Q: The target is a glutathione S-transferase from Pseudomonadota.

Target sequence: MTQQPVITTFGWVPEFARGLVRDMRPRWAFEEVGQPYAVDYIDIPFSKTPPHRAFQPFGQVPTYRDDEGEIFESGAIVLHIAARAGKLIPADTAGRMKAIQWLISALNTVEPRVMALLINDVFEADQSWSQDRRPTVLETLDSGLTDLAAALGDKTWLDGDIFTVGDLMMVSVLGGLRNTGVLDRHPGIAAYVQRGEARPAHRKAMADHLAALQATAA

Starting binder sequence: GRRRRRRRRRRRYREYRDEYGRQYEIYFLLLEMFEELQEQLREAMENGGDPEEIQELQQELQKVMRMIFKLIFGGDWDDFDADRLLRRLRRR

Here is the predicted structure of the unmutated complex.
């Protein structure tokens, strides 16, 4: 009688935030490994309260729990799901190190540049500094994507023929650029993202993610 | 253990909803303002409204969106002037 793992996330967000909530990352990981899971929905004000901060000190989602413990950080959650299932991480030491390297690169090198553009163009568009800052934001993002494209080369996935947690996280992070026009300048990256998003597990996870978020909070 | 902690969390969720009533009031008023501004902007644009009015509505909508975005992605209530926001939202 194995207890299902549970993630905590928002039950509703406004339309402009749909697809940006990071519960998509563990949802996708669960579907890739074939692990059934449950979802514990909270609202945004509750995420800022002491009961939630006991699990996530920064007042954020997602969080994760199973019979072994409770953790936060979508990268840590994805790694735990994959490791527990024995999937998405190569068994050999070198392969494991490279998969983890790419997962951390997605979160630590690429995502800050993606978020800088989204913050500038969507959430700070009315600020006086937005237009002046944008060329530098784009230059930094474009430089990172050029480097990523070179590292990807002609490979299907970042480490070759095998899809790993590194690709899961990188595709998830790059999905934030979908409606920005940036990927038009990086066709190899655009194709890589589309390839990841075409995976049946991704389609299932995204469908569940969007279906949950369409419910109106009362 | 973990089961006791989880049960305690569920009880505290309901209790904290009552205790944090002001923050919930602000949140729901913010969502109402977001929806109202979206509708006003849509109507003004569809009816060939005054460009100055459309710009003002866009600026107000952006402010509301930024507040909601901060709450979703890690901001806290300390980032708001809640009393000023409440007085503004209550004007009719």
């Amino acid at each position: 009688m194995t207890q299902q793992p549970v993630i905590t996330t928002f039950g509703w967000v406004p339309e402009f935030a749909r697809g940006l909530v990071r519960d998509m990352r563990p949802r996708w990981a669960f579907e890739e490994v074939g692990q059934p899971y449950a979802v514990d929905y909270i609202d945004i004000p509750f995420s800022k309260t002491p009961p939630h901060r006991a699990f996530q000190p920064f007042g954020q989602v997602p969080t994760y729990r199973d019979d072994e413990g409770e953790i936060f950080e979508s990268g840590a959650i994805v790694l735990h799901i994959a490791a527990r299932a024995g999937k998405l991480i190569p068994a050999d030491t070198a392969g494991r190190m490279k998969a983890i390297q790419w997962l951390i690169s997605a979160l630590n090198t690429v995502e800050p540049r993606v978020m800088a553009l989204l913050i500038n163009d969507v959430f700070e568009a009315d600020q006086s500094w937005s237009q002046d800052r944008r060329p530098t934001v784009l230059e930094t993002l474009d430089s990172g994507l050029t480097d990523l494209a070179a590292a990807l080369g002609d490979k299907t996935w970042l480490d070759g023929d095998i899809f790993t947690v590194g690709d899961l996280m990188m595709v998830s992070v790059l999905g934030g650029l979908r409606n920005t026009g940036v990927l038009d300048r990086h066709p190899g990256i655009a194709a890589y993202v589309q390839r990841g998003e075409a995976r049946p597990a991704h389609r299932k996870a995204m469908a569940d993610h969007l279906a949950a978020l369409q419910a109106t909070a009362a | 253990g973990r089961r006791r902690r989880r049960r305690r969390r569920r009880r505290r969720y309901r209790e904290y909803r009552d205790e944090y009533g002001r923050q919930y009031e602000i949140y729901f008023l913010l969502l109402e303002m977001f929806e109202e501004l979206q509708e006003q902007l849509r109507e003004a644009m569809e009816n060939g409204g005054d460009p100055e009015e459309i710009q003002e509505l866009q600026q107000e909508l952006q402010k509301v969106m930024r507040m909601i975005f901060k709450l979703i992605f890690g901001g806290d209530w300390d980032d708001f002037d809640a009393d000023r926001l409440l007085r503004r939202l209550r004007r009719r």

A: All structures and effects described here are model predictions, untested by experiment.

Q: What does Tyr24Glu do to the binder?

A: It is predicted to impair binding. Tyr24, in helix 3, hydrogen-bonds to the target's Asp43 and lies against both that residue and Pro45. Glutamate keeps only the Pro45 contact, and the binder shifts. It probably suffers from lacking the ring and the hydrogen-bond donor, and from bringing negative charge near an aspartate. The starting design remains the parent sequence.

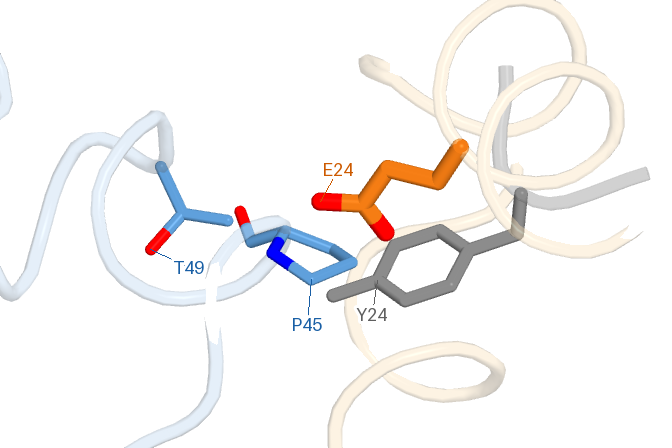
Tyr24Glu near target Pro45 and Thr49, with the old binder overlaid on the new pose, the old side chain gray, the new one orange and target residues blue. These views use one predicted model apiece and draw its polar contacts as dashes; the text goes by what most predictions agree on, which may be fewer bonds.

Q: What about Phe34Met/Gly75Arg?

A: Predicted binding is reduced, so neither is kept. Methionine meets the target's Pro14 and Phe16 as Phe34 does in helix 3, though perhaps less snugly than a flat ring. In the loop, the backbone of Gly75 hydrogen-bonds to target Lys48, whereas arginine only grazes that like-charged residue. Either change could be responsible.

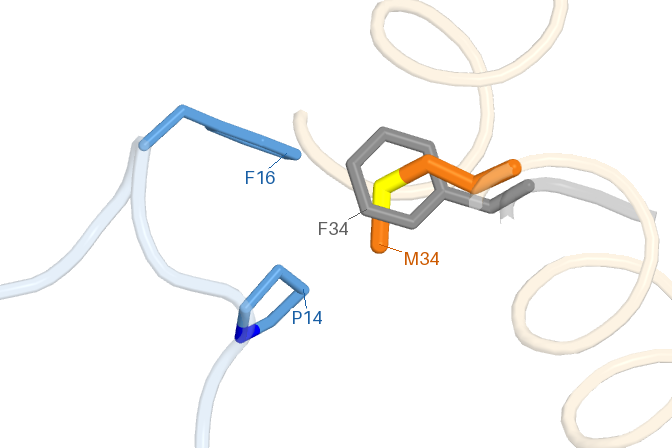
Phe34Met beside target Pro14 and Phe16.

Q: How does Gln62Met/Ile72Phe fare?

A: It is a much poorer predicted binder and is discarded. Both positions are in helix 4. Gln62 hydrogen-bonds to the backbone of target Val122, and Ile72 nestles against target Phe10, Val13 and Ile44. The variant has no reliable pose, so its contacts cannot be read. Crowding by the larger ring at 72 is one possibility.

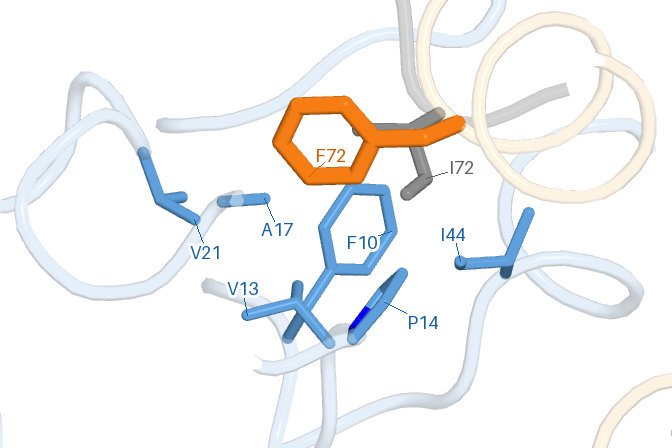
Ile72Phe among target Phe10, Val13, Pro14, Ala17, Val21 and Ile44.

Q: And Tyr27His/Met65Lys?

A: Predicted binding is improved, and this becomes the parent sequence. In helix 3, Tyr27 touches target Ile44 and Pro45, while histidine touches Pro45 and Lys48. In helix 4, lysine keeps methionine's contact with target Phe16 and adds Phe123, plausibly by laying its long chain along the rings. The pose also shifts, bringing the binder's Tyr20 and Tyr24 onto target Phe46. The credit cannot be divided between the substitutions.

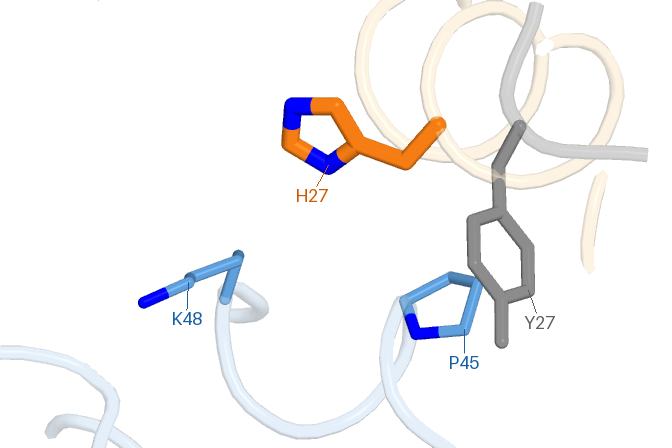
Tyr27His near target Pro45 and Lys48, with the old binder overlaid on the new pose.

Q: What happens with Arg10Phe?

A: There is a predicted gain, and it is carried forward. Arg10, in the loop after helix 1, has no lasting contact with the target. Phenylalanine settles against target Trp12, Asp43 and Pro45, where tryptophan and proline offer good surfaces for a ring. The neighboring binder Arg9 now also reaches Trp12 and hydrogen-bonds to the backbone of target Thr216 and Ala217, suggesting that the ring anchors this stretch.

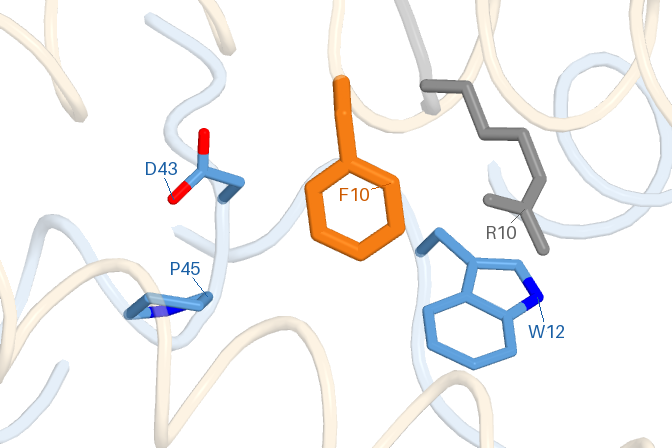
Arg10Phe beside target Trp12, Asp43 and Pro45, with the old binder overlaid on the new pose.

Q: What is the effect of Glu35Gln?

A: The result is a predicted loss, and Glu35 stays. This helix 3 glutamate only brushes target Trp12, and glutamine makes fuller contact. However, binder Arg9 loses its hold on Trp12, Thr216 and Ala217. The negative charge may help position the arginine-rich first helix, although the contacts do not establish that.

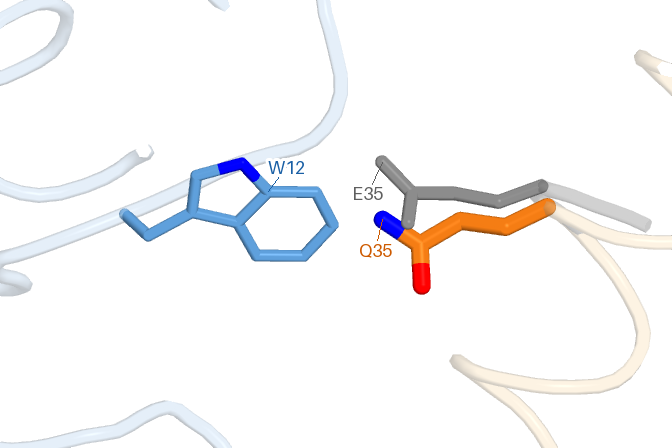
Glu35Gln next to target Trp12.

Q: How about Leu31Trp/Ile72Phe?

A: Predicted binding is sharply reduced, and the pair is dropped. Leu31, in helix 3, fits against target Trp12, Ile44 and Pro45, and Ile72 meets target Phe10 and Ile44. With both enlarged, no dependable pose emerges. This is the second such result involving Ile72Phe, which suggests limited room there, but neither variant isolates it.

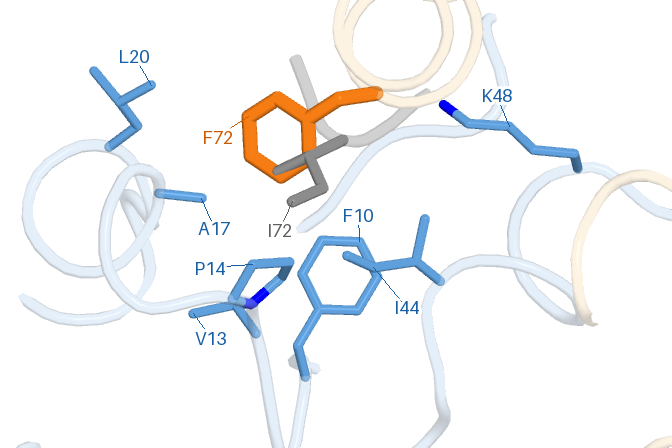
Ile72Phe surrounded by target Phe10, Val13, Pro14, Ala17, Leu20, Ile44 and Lys48.

Q: What does Ile68Phe do?

A: It is predicted to impair binding severely, so Ile68 is retained. From helix 4, isoleucine rests on target Pro14 and Phe16. Phenylalanine keeps both and adds Trp12 and Ile44, but the binder moves and its Arg9 lets go of Trp12, Thr216 and Ala217. The ring seems to gain local contact at the expense of the overall fit.

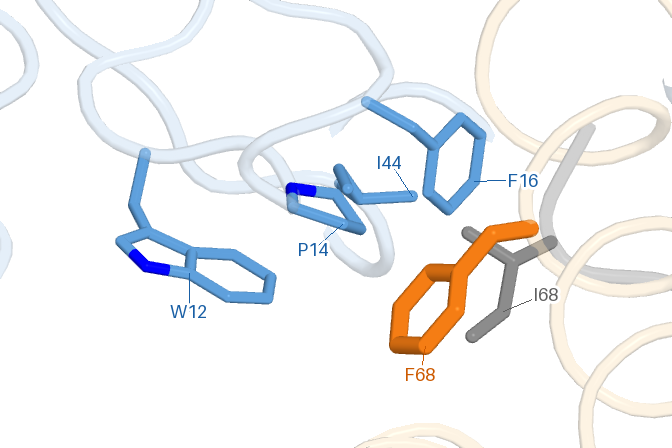
Ile68Phe among target Trp12, Pro14, Phe16 and Ile44.

Q: And Arg5Gln/Tyr24Ile?

A: That brings a large predicted loss, leaving the parent sequence as it is. Arg5, in helix 1, lies against the target's terminal Ala217 and Ala218, while glutamine scarcely reaches Ala217. Isoleucine gives up Tyr24's hydrogen bond to target Asp43 and its packing on Asp43, Pro45 and Phe46, merely skimming Pro45 and Thr49. As with Tyr24Glu, this points to a need for the ring and its hydroxyl, though Arg5Gln may contribute.

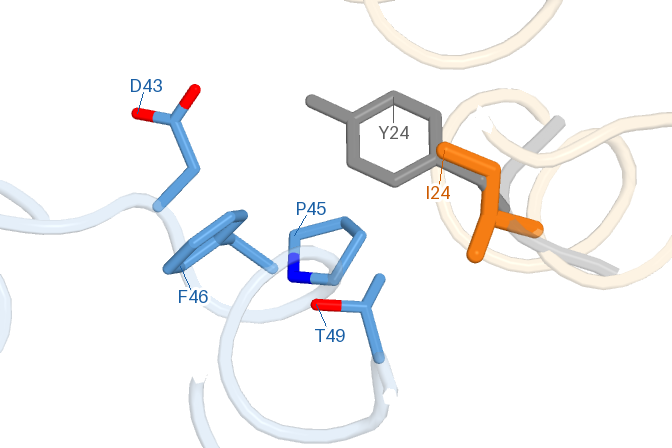
Tyr24Ile near target Asp43, Pro45, Phe46 and Thr49.

Q: What comes of Leu31Gln/Phe34Val?

A: The variant is a far poorer predicted binder and is set aside. Of Leu31's target partners, glutamine keeps Trp12 but loses Ile44 and Pro45. Valine appears too short to reach Pro14 and Phe16 as Phe34 does. The pose shifts and binder Arg9 disengages. Together, the substitutions probably strip too much nonpolar surface from helix 3.

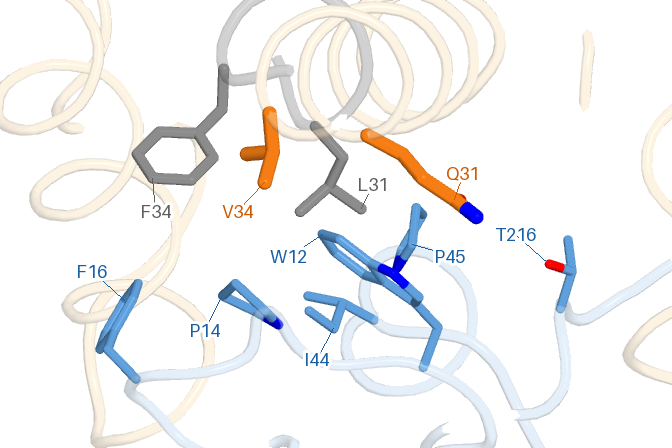
Leu31Gln/Phe34Val near target Trp12, Pro14, Phe16, Ile44 and Pro45.

Q: How does Tyr20His/Phe73Ile compare?

A: Predicted binding falls steeply, and neither is adopted. Tyr20, in helix 2, spans target Phe46, Thr49, Pro50 and Pro51, none of which histidine holds steadily. In helix 4, isoleucine preserves Phe73's backbone hydrogen bond to target Gln60 but loses the contact with Leu20. The binder shifts, and its Arg9 again comes away. Lost aromatic packing at either site could explain the result.

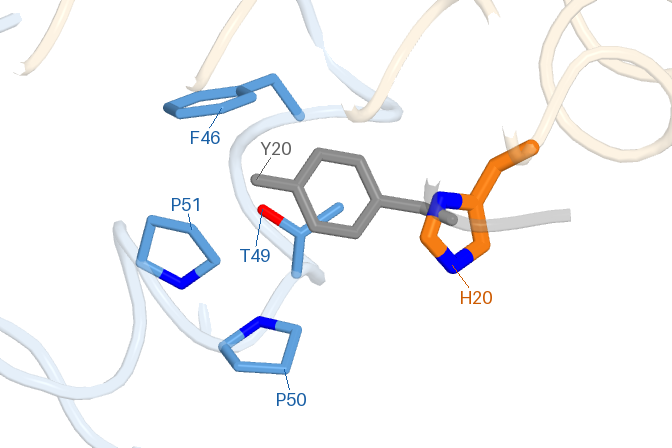
Tyr20His near target Phe46, Thr49, Pro50 and Pro51.

Q: What about Tyr16Phe/Leu31Thr?

A: This pair is predicted to impair binding greatly and is not kept. Position 16, in helix 2, touches target Phe46 with either ring. Threonine at 31 retains Trp12 but loses Ile44 and Pro45, as glutamine does, and the pose shifts. That recurring loss makes position 31 the likelier cause, though a role for Tyr16's hydroxyl cannot be excluded.

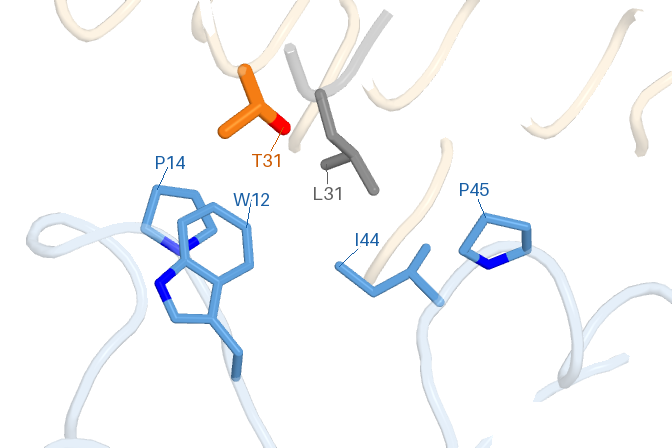
Leu31Thr near target Trp12, Pro14, Ile44 and Pro45.

Q: What is the outcome of Gln62Ser/Trp77Phe?

A: It is a better predicted binder and becomes the parent sequence. Gln62 hydrogen-bonds to the backbone of target Val122 and Phe123 and leans on Asp126, whereas serine only grazes Asp126. Loop position 77 has no persistent target contact before or after. The contacts do not explain the gain, but Gln62's hydrogen bonds appear dispensable.

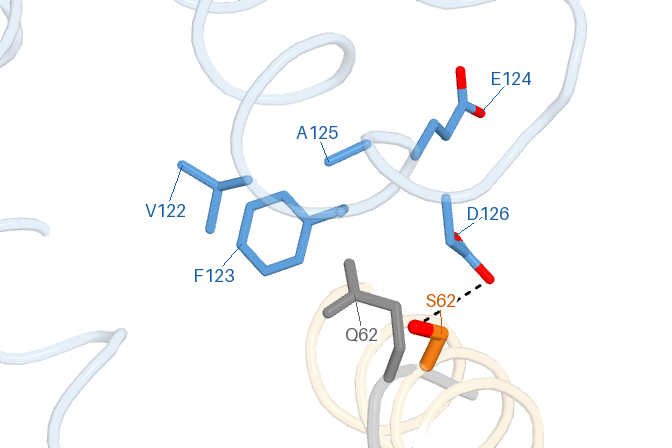
Gln62Ser near target Val122, Phe123, Glu124, Ala125 and Asp126.

Q: And Phe10Tyr/Lys65Pro?

A: Predicted binding is greatly reduced, so both are rejected. The binder's Phe10 sits on target Trp12, Asp43 and Pro45, while tyrosine keeps Asp43 but moves to Gly11, Tyr41 and Ile42. Proline at 65 keeps target Phe16 and loses Phe123, and the pose shifts. The added hydroxyl may displace the ring, and proline, lacking a backbone NH, may distort helix 4.

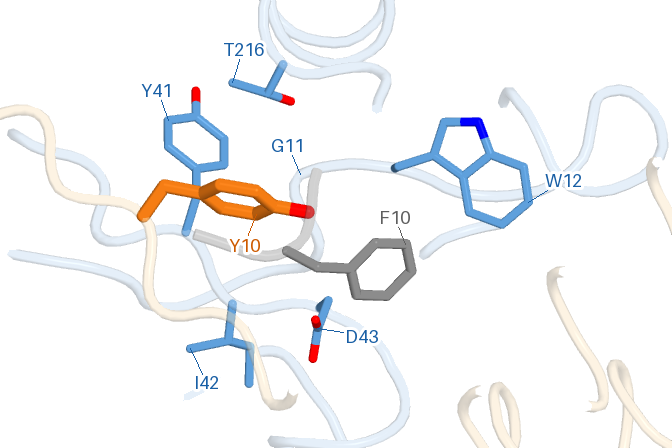
Phe10Tyr near target Gly11, Trp12, Tyr41, Ile42 and Asp43, with the old binder overlaid on the new pose.

Q: What does Leu85Ile do?

A: It gives a predicted loss, and Leu85 stays. Neither side chain makes lasting target contact from helix 5, although binder Arg9 stops packing against target Ala217. The contacts offer little explanation. Isoleucine's branching near the backbone may suit the helix less well.

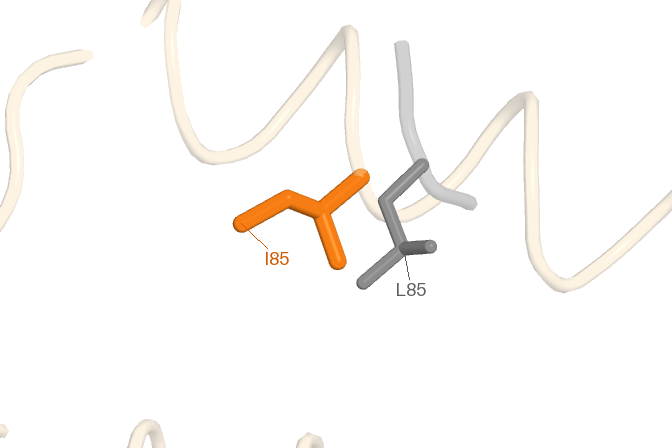
Leu85Ile, with no target residue close enough to be drawn.

Q: How does Phe73Glu fare?

A: It is a much poorer predicted binder and is not adopted. Phe73 lies against target Ala17 and Leu20. Glutamate keeps the backbone hydrogen bond to Gln60 and forms a salt bridge with target Arg22, but abandons both nonpolar contacts. Binder Arg9 also loses target Thr216. The salt bridge apparently cannot make up for replacing a ring with a charge at this greasy patch.

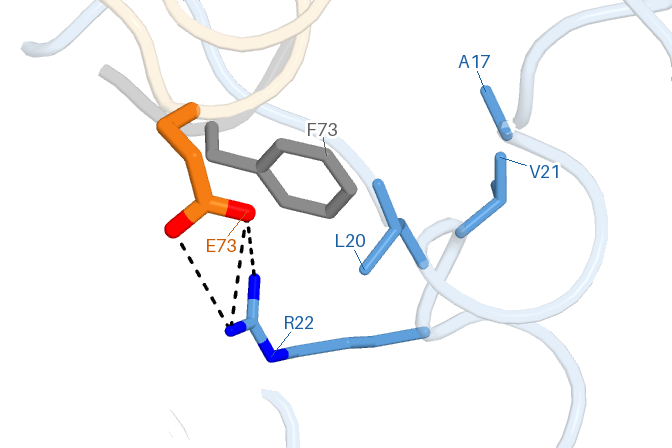
Phe73Glu near target Ala17, Leu20, Val21 and Arg22.

Q: Which design is best overall?

A: It is the one carrying Arg10Phe/Tyr27His/Gln62Ser/Met65Lys/Trp77Phe, a far better predicted binder than the start, with a confidently modelled interface.

Final binder sequence: GRRRRRRRRFRRYREYRDEYGRQYEIHFLLLEMFEELQEQLREAMENGGDPEEIQELQQELSKVKRMIFKLIFGGDFDDFDADRLLRRLRRR

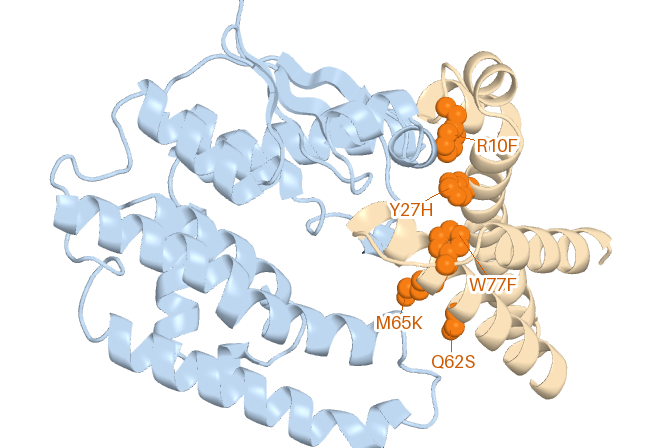
The final complex, with the target pale blue, the binder pale orange and side chains that differ from the start as orange spheres.

Q: What does this target want from a binder?

A: The predictions favor a closely fitted nonpolar core. Binder Leu31, Phe34, Ile68 and Ile72 cover the target's Phe10, Trp12, Val13, Pro14, Phe16, Ile44 and Pro45, with medium aliphatic side chains preferred at 31, 68 and 72 and a ring at 34. Aromatic residues extend that core: binder Phe10 on target Trp12 and Pro45, Tyr20 on Phe46, Pro50 and Pro51, Tyr24 hydrogen-bonded to Asp43, and Phe73 on Ala17 and Leu20.

Around it, the predictions favor binder His27 and Lys65 as a pair, Glu35 beside target Trp12, and Arg9 reaching the backbone of target Thr216 and Ala217, a link lost in many poorer variants. They disfavor a bulky ring at 68, glutamate at 24 or 73, and probably extra bulk at 72, small or polar residues at 31 and proline at 65. A new contact or salt bridge does not appear to pay when it costs the existing fit.